User: The target is the BspA family leucine-rich repeat surface protein from Mycoplasma capricolum.

Target sequence: MSNWNTSKVTNMSSMFYDAKLFNKNISKWDISHVTNISKMFWGASSFDQDLSKWNTTSVINFASFSDNQNKNFN

Starting antibody Fv: VH: EVQLQQSGAELVRAGSSVKMSCKASGYTSTFAFINWVKQRPGQGLEWIGYIHPGNGRAKYNEKFKGKTTLTVDKSSSTAYMQLRSLTSEDSAVYFCARLDLGYLLIYFEYWGQGTTLTVSS VL: DIQMTQTTSSLSASLGDRVTISCRASQDIGRGLNWYQQKPDGTVKLLIYYASNLHSGVPSRFSGSGSGTDYSLTISNLEQEDIATYFCQQMYNNLFTFGGGTKLEIK

A model of the two together, with the target as the first chain:
């Protein structure tokens, strides 16, 4: 999954919605053409990868991107 | 460590425009949004809008669309808010605040110190 | 639009008291709710995220609860430094609506 070619993907809405066990490292994904990440991690309670390097230049919609329950709450 | 430094207090005439700044330092995230928040004297916090510093795309609270313009200068990591057709209703403290989605935490963790705007007749 | 209502605009309490501040959303926001503290000098800091999670460095006398449309912030054992205005904020959508705030004073 982390090595998937995402360079032509434009819509990732709900991709990991309610994916309670998902925690693969997707930080290297190319999201430069993604416009919609709405609900992508809503309910993804185990996901804690660092996405701060994602190129979000094309993102238009991030409504409900996360519900903030996806952390090992320190 | 993220720091947001806002421009100094402004005293301006009704009917004019003002542009204030929010300079970010100490961060490397490309998944961050600069938010703007209004607080009139003795009142609550009101979200104005956000801007993506990498592409300059902004989203506005509908109440502020005709009043505000958000811009960025990517080379200086500075966001700007312009207010036009100023009235006494625009007298407020304006905060910038950073939302960083890189760790999927949706809250305003870092706040600027605020810019006080006073609109005189 | 999602409306956030804090019906109590100001509240007085004594040191050591337990106080509860309420926030109501106009629709179910799925615990997508944050609480902020604004000190008298104007500085704003995050207290609670996801309705009940304490942000790093926040004293354990603060707690949050609620789901659906009804949420609360509770301060146990009130201290002088807790003089502030408290705001809820929905983060369910891209519009980040704040409640009107509740000013807490020590009598």
């Amino acid at each position: 999954m982390s090595n998937w070619n995402t360079s032509k993907v434009t819509n990732m809405s709900s991709m990991f919605y309610d994916a309670k066990l998902f925690n693969k490292n997707i930080s290297k994904w190319d999201i430069s053409h993604v416009t919609n990440i709405s609900k992508m991690f809503w309910g993804a309670s185990s996901f804690d990868q660092d996405l701060s390097k994602w190129n979000t230049t094309s993102v238009i919609n991030f409504a409900s991107f996360s519900d903030n329950q996806n952390k090992n709450f320190n | 460590e993220v720091q947001l430094q806002q421009s100094g207090a402004e005293l301006v005439r009704a009917g004019s425009s003002v542009k204030m700044s929010c300079k970010a330092s100490g961060y490397t995230s490309t998944f961050a949004f600069i938010n703007w928040v209004k607080q009139r004297p003795g009142q609550g916090l009101e979200w104005i809008g956000y801007i993506h510093p990498g592409n300059g795309r902004a989203k506005y609270n509908e109440k502020f669309k005709g009043k505000t313009t958000l811009t960025v200068d990517k080379s200086s990591s500075t966001a700007y808010m312009q207010l036009r057709s100023l009235t006494s209703e625009d007298s407020a403290v304006y905060f910038c605040a950073r939302l960083d989605l890189g760790y999927l935490l949706i809250y305003f963790e870092y706040w600027g110190q605020g810019t006080t705007l006073t609109v005189s007749s | 639009d999602i409306q956030m209502t804090q019906t109590t605009s100001s509240l007085s309490a004594s040191l050591g008291d337990r106080v509860t501040i309420s926030c109501r959303a106009s629709q179910d926001i799925g615990r997508g709710l944050n609480w902020y503290q604004q000190k008298p000098d104007g500085t704003v800091k995050l207290l609670i995220y996801y309705a009940s999670n304490l942000h790093s460095g926040v004293p354990s006398r603060f707690s949050g609860s609620g789901s659906g449309t009804d949420y609360s912030l509770t301060i146990s054992n009130l201290e002088q430094e807790d003089i502030a205005t408290y705001f809820c904020q929905q983060m369910y959508n891209n519009l980040f609506t704040f409640g009107g705030g509740t000013k807490l004073e020590i009598k």

Model: Every structure and binding effect described here comes from prediction rather than measurement.

User: With each chain numbered sequentially, H: and L: marking the heavy and light chains, and target residues unprefixed, what do H:Leu99Pro and H:Leu105Phe do together?

Model: Computed binding goes down sharply. In the starting baseline, these CDR-H3 leucines contact Phe62 (H:Leu99) and Asn68 and Lys71 (H:Leu105). The variant cannot be placed reliably. Proline may distort the loop, but neither substitution can be singled out.

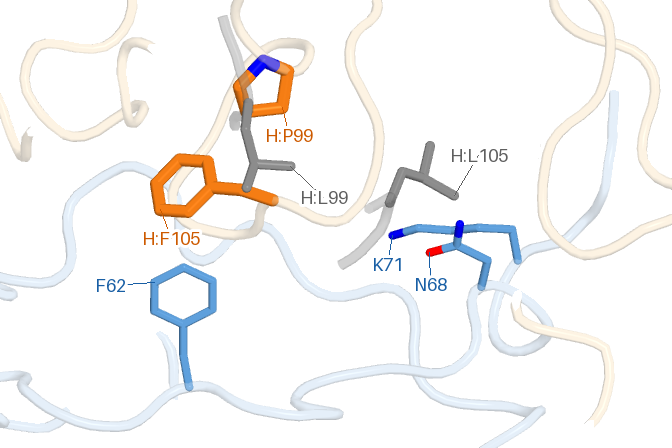
H:Leu99Pro and H:Leu105Phe overlaid on the earlier pose, with old side chains gray, new ones orange, and target Phe62, Asn68 and Lys71 blue. Here and below, any dashes link polar atoms that lie close in one sampled model; some don't hold up in repeat predictions, and the text doesn't count them.

User: What about H:Phe31Tyr in CDR-H1?

Model: It scores level with the baseline. Phenylalanine nestles among Ile37, Leu51, Trp54, Thr56 and Phe65, whereas tyrosine meets Trp54 and Asn55, perhaps because its hydroxyl suits that largely hydrophobic patch poorly. The pose shifts, H:Thr30 loses hydrogen bonds, and H:Ile106 reaches Phe62.

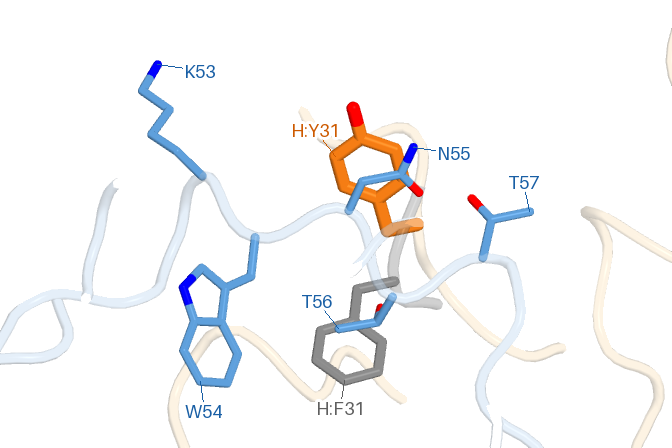
H:Phe31Tyr near Lys53, Trp54, Asn55, Thr56 and Thr57, with the old binder overlaid on the new pose.

User: And L:Tyr92Leu in CDR-L3?

Model: Computed binding is essentially unchanged. Leucine keeps the Trp42 contact and the hydrogen bonds to Ser64. Those bonds use the binder's backbone, which may make the ring dispensable.

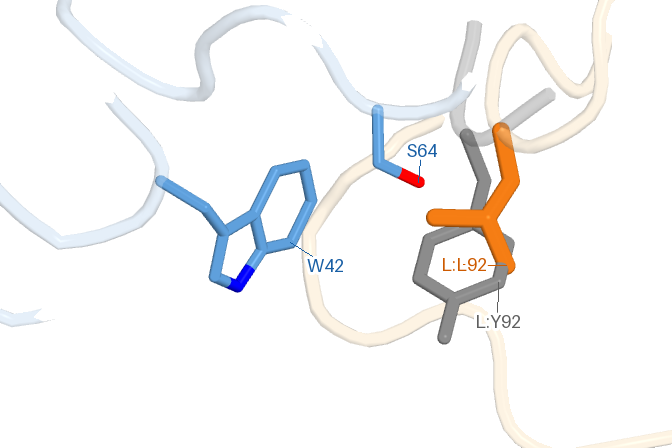
L:Tyr92Leu beside Trp42 and Ser64.

User: How do H:Leu104Gly and H:Ile106Gln fare together?

Model: They are predicted to destabilize the complex. H:Leu104 lies against Phe41, Phe47, Leu51 and Ser66, and H:Ile106 against Phe65 and Ser66. Lost hydrophobic contact is a plausible cause, though the variant's pose is uncertain.

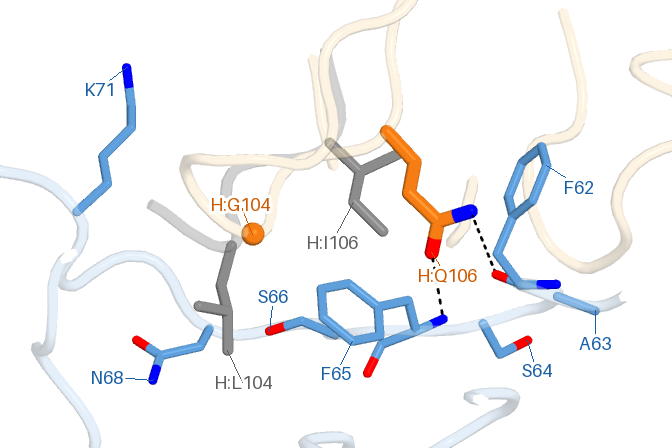
H:Leu104Gly and H:Ile106Gln near Phe62, Phe65, Ser66 and Asn68.

User: What does H:Ser29Trp do?

Model: The prediction hardly moves. Serine only grazes Ser52, and tryptophan finds no lasting partner for its large ring.

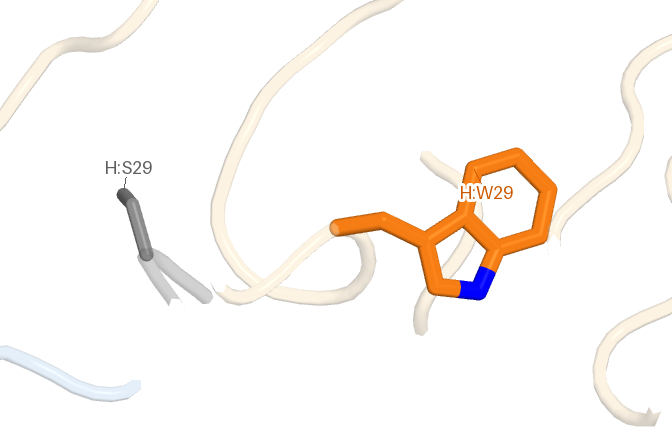
H:Ser29Trp, with the old binder overlaid on the new pose.

User: And H:Ile106Leu?

Model: It is predicted to bind about as well. Leucine trades isoleucine's Phe65 and Ser66 contacts and backbone hydrogen bond to Asn68 for contact with Phe62, while L:Tyr50 gains a hydrogen bond to Asp67. These changes may cancel.

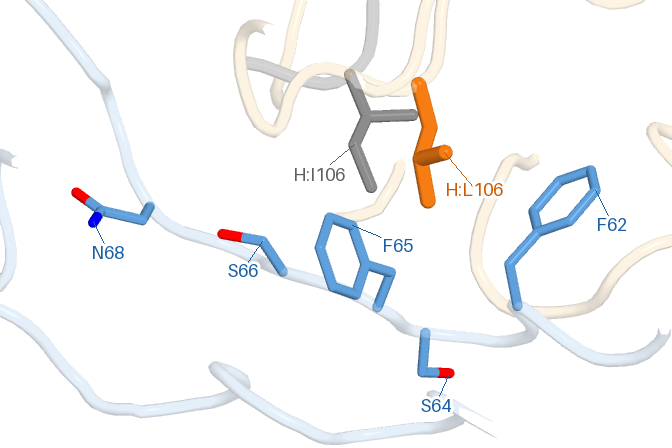
H:Ile106Leu near Phe62, Phe65, Ser66 and Asn68.

User: What about H:Phe31Leu with L:Gly30Asp?

Model: The pair scores about even, so the starting design remains the baseline. Leucine keeps Trp54 and Thr56 but exchanges Ile37, Leu51 and Phe65 for Ser52 and Asn55. Aspartate touches and hydrogen-bonds to Trp42, which glycine only skims, possibly offsetting the lost hydrophobic contacts.

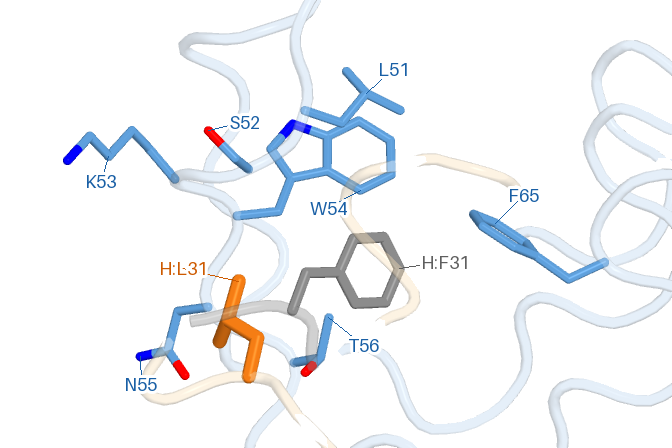
H:Phe31Leu among Leu51, Ser52, Trp54, Asn55, Thr56 and Phe65.

User: And L:Gly30Asn with L:Gly32Glu in CDR-L1?

Model: Computed binding goes up, and this variant becomes the baseline. L:Gly32 has no stable contact, but glutamate rests against Trp42 and Ser64 and hydrogen-bonds to the latter. L:Asn30, like glycine, merely brushes Trp42. CDR-H3 gains hydrogen bonds to Gln69 and Asn70 and loses one to Ser66. The new contacts suggest a gap is filled, but neither substitution is tested alone.

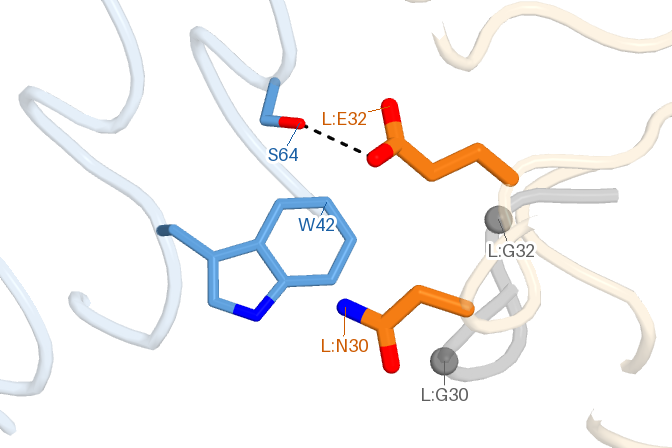
L:Gly30Asn and L:Gly32Glu beside Trp42 and Ser64.

User: What happens with H:Ile106Met?

Model: It comes out ahead in the prediction and is carried forward. In this baseline isoleucine touches Ser66 and Asp67, while methionine keeps only Ser66. An unbranched, flexible chain may fit more easily, but the contacts do not explain the gain.

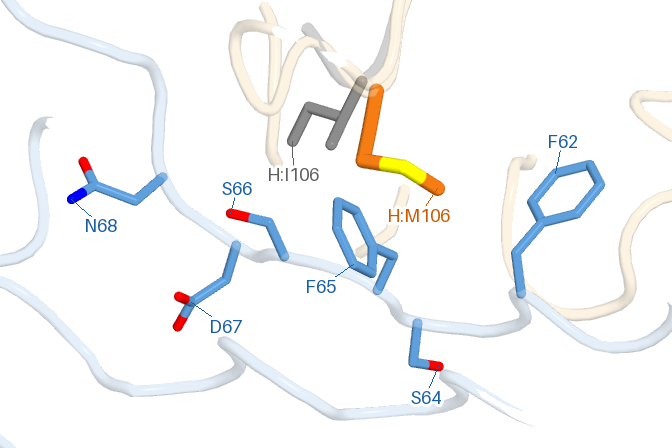
H:Ile106Met near Phe65, Ser66, Asp67 and Asn68.

User: How about H:Leu104Tyr?

Model: The variant is predicted to bind worse. Tyrosine retains Phe47 and Leu51 and hydrogen-bonds to the Gln49 backbone, but gives up Phe41 and Ser66. The longer, polar-tipped side chain probably fits this hydrophobic cluster less well.

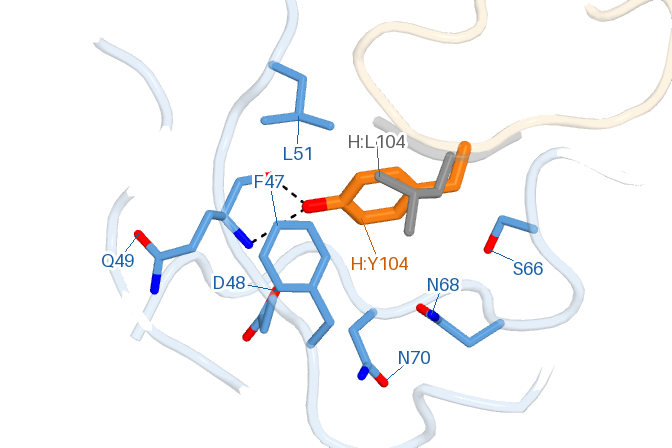
H:Leu104Tyr near Phe47, Gln49, Leu51 and Ser66.

User: And H:Thr28Leu?

Model: It scores below the baseline. Threonine scarcely reaches Lys53, and leucine has no persistent contact. The cost may be indirect, since H:Ser29 and H:Arg57 lose hydrogen bonds to the target backbone and H:Leu99 leaves Phe62.

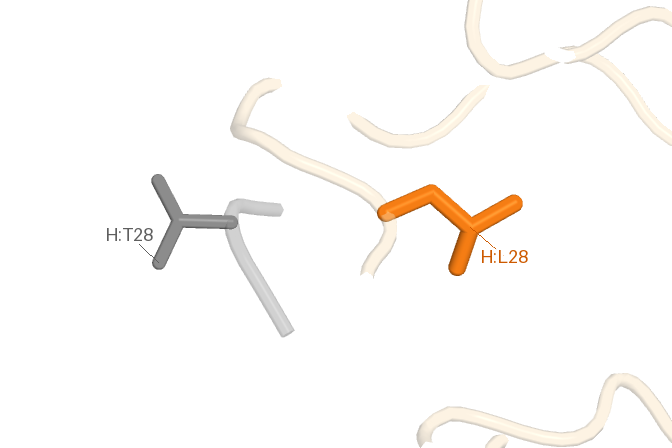
H:Thr28Leu, with the old binder overlaid on the new pose.

User: What does H:His52Leu do in CDR-H2?

Model: Computed binding goes down. Histidine hydrogen-bonds to both the backbone and side chain of Thr56. Leucine's side chain cannot, and only skims Thr56 and Val59. New CDR-H3 contacts apparently fail to compensate.

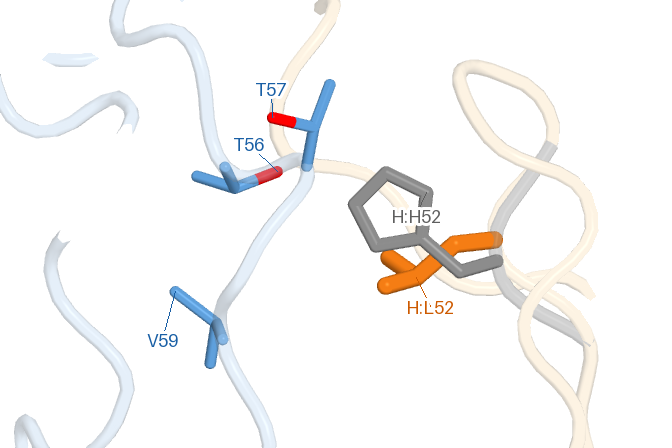
H:His52Leu beside Thr56, Thr57 and Val59.

User: How does H:Phe31Tyr fare on the current baseline?

Model: Here it comes out behind in the prediction. Tyrosine again leaves Ile37, Leu51 and Phe65, and H:Thr30 loses hydrogen bonds, now including its backbone pairing with Ser52. Similar losses are tolerated in the starting design, so the contacts do not fully explain the difference.

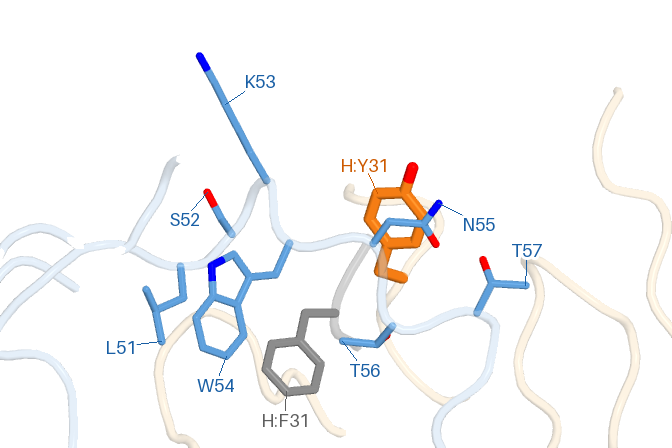
H:Phe31Tyr near Leu51, Ser52, Trp54, Asn55 and Thr56.

User: And H:Leu104Gly alone?

Model: It is predicted to destabilize the complex. Glycine loses Phe41, Phe47 and Leu51 and makes only glancing contact with Ser66, Asn68 and Gln69. Together with the tyrosine result, this suggests the site prefers a medium-sized hydrophobic side chain.

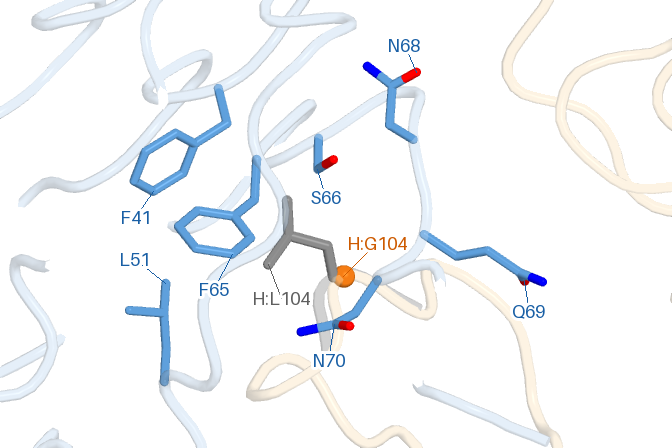
H:Leu104Gly near Phe41, Leu51, Ser66, Asn68 and Gln69.

User: What about L:Tyr50His in CDR-L2?

Model: It scores above the baseline and is kept. Both rings lie against Trp42 and Asp67, and H:Leu104 gains contact with Gln69. The smaller, polar histidine may suit the neighboring acidic Asp67, though no new hydrogen bond appears.

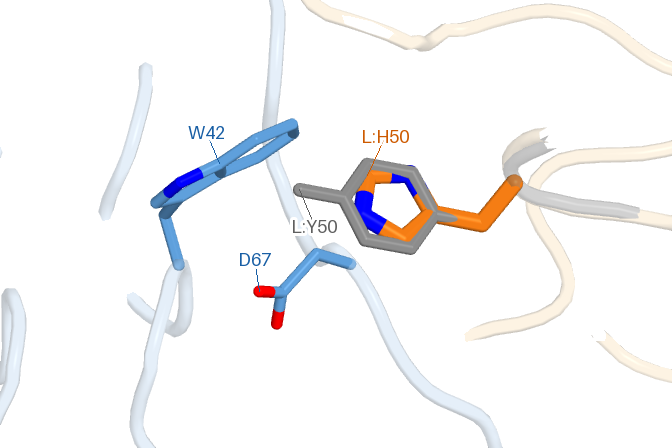
L:Tyr50His beside Trp42 and Asp67.

User: And H:Asn55Ala in CDR-H2?

Model: It is predicted to stabilize the complex and joins the baseline. Alanine still touches Thr57 but lacks asparagine's hydrogen bond to its backbone. H:His52 now reaches Thr57 and H:Phe31 reaches Ser52, although CDR-H3 loses its Gln69 contacts. The smaller side chain may let nearby residues settle closer.

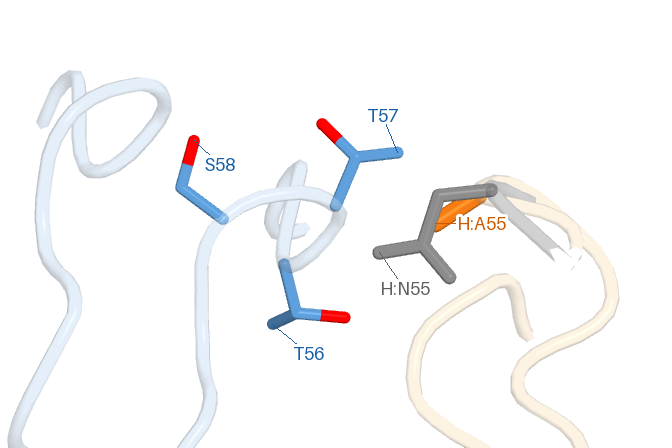
H:Asn55Ala beside Thr56, Thr57 and Ser58.

User: What does H:Gly54Pro do?

Model: Computed binding holds steady, and the baseline stays. Proline rests on Thr57, which glycine hardly reaches, but H:His52 loses its own Thr57 contact, suggesting an even trade.

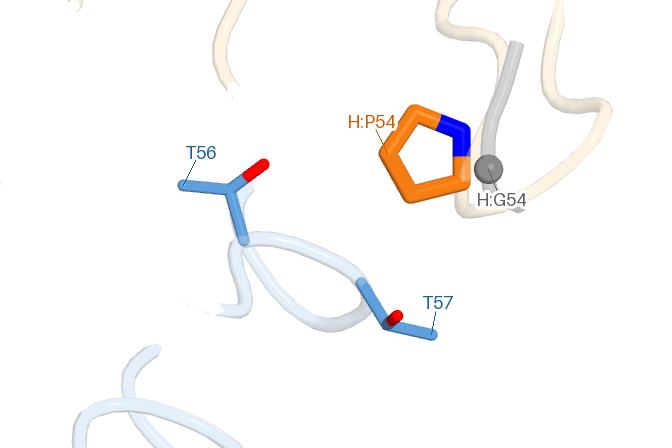
H:Gly54Pro beside Thr56 and Thr57.

User: And H:Met106Asp?

Model: It roughly ties in the prediction and is not kept. Methionine contacts Ser66 and hydrogen-bonds through its backbone to Asn68, whereas aspartate only grazes Ser66. Elsewhere, new contacts with Gln69 and Phe73 may balance losses at Phe41, Ser52 and Phe62.

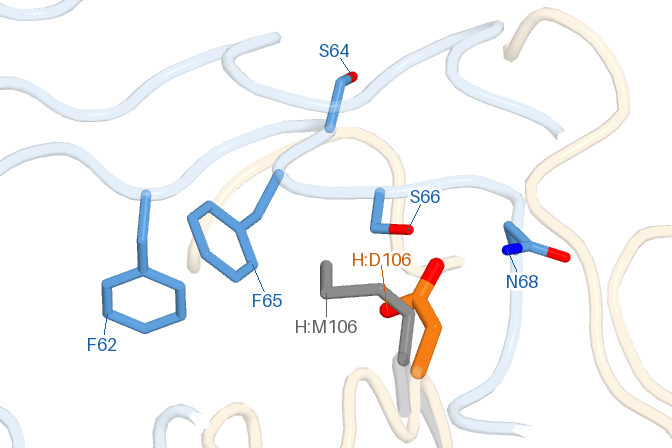
H:Met106Asp near Phe62, Phe65, Ser66 and Asn68.

User: Which design is best overall?

Model: The one carrying H:Asn55Ala, H:Ile106Met, L:Gly30Asn, L:Gly32Glu and L:Tyr50His. It is predicted to bind far better than the start, with a confidently modelled interface.

Its sequence: VH: EVQLQQSGAELVRAGSSVKMSCKASGYTSTFAFINWVKQRPGQGLEWIGYIHPGAGRAKYNEKFKGKTTLTVDKSSSTAYMQLRSLTSEDSAVYFCARLDLGYLLMYFEYWGQGTTLTVSS VL: DIQMTQTTSSLSASLGDRVTISCRASQDINRELNWYQQKPDGTVKLLIYHASNLHSGVPSRFSGSGSGTDYSLTISNLEQEDIATYFCQQMYNNLFTFGGGTKLEIK

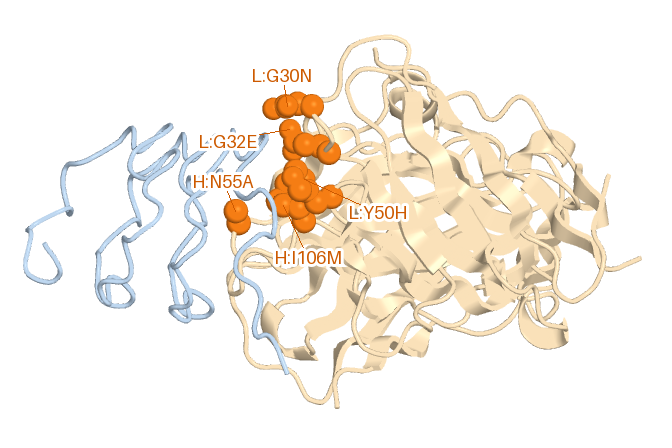
The final complex, with the target pale blue, the binder pale orange, and side chains that differ from the start as orange spheres.

User: What does this target want from a binder?

Model: The predictions favor hydrophobic side chains matched to the nonpolar patches in its loops: H:Phe31 against Ile37, Leu51, Trp54 and Phe65, and H:Leu104 against Phe41, Phe47 and Leu51. Aromatics and leucines, including H:Phe33, H:Leu99, H:Leu101 and L:Phe96, surround Phe62.

Around these, they favor hydrogen bonds from H:His52 to Thr56 and from H:Thr30 to the Ser52 and Trp54 backbones, with small H:Ala55 beside Thr57. Near Trp42 they prefer L:His50 and the pair of L:Asn30 and L:Glu32, the latter bonding to Ser64. Methionine is preferred at H:106, though that position tolerates varied chemistry.

They argue against glycine or tyrosine at H:104, leucine at H:28 or H:52, and H:Leu99Pro combined with H:Leu105Phe. Tyrosine at H:31 is neutral at best, and extra bulk at H:29 or H:54 brings no predicted gain.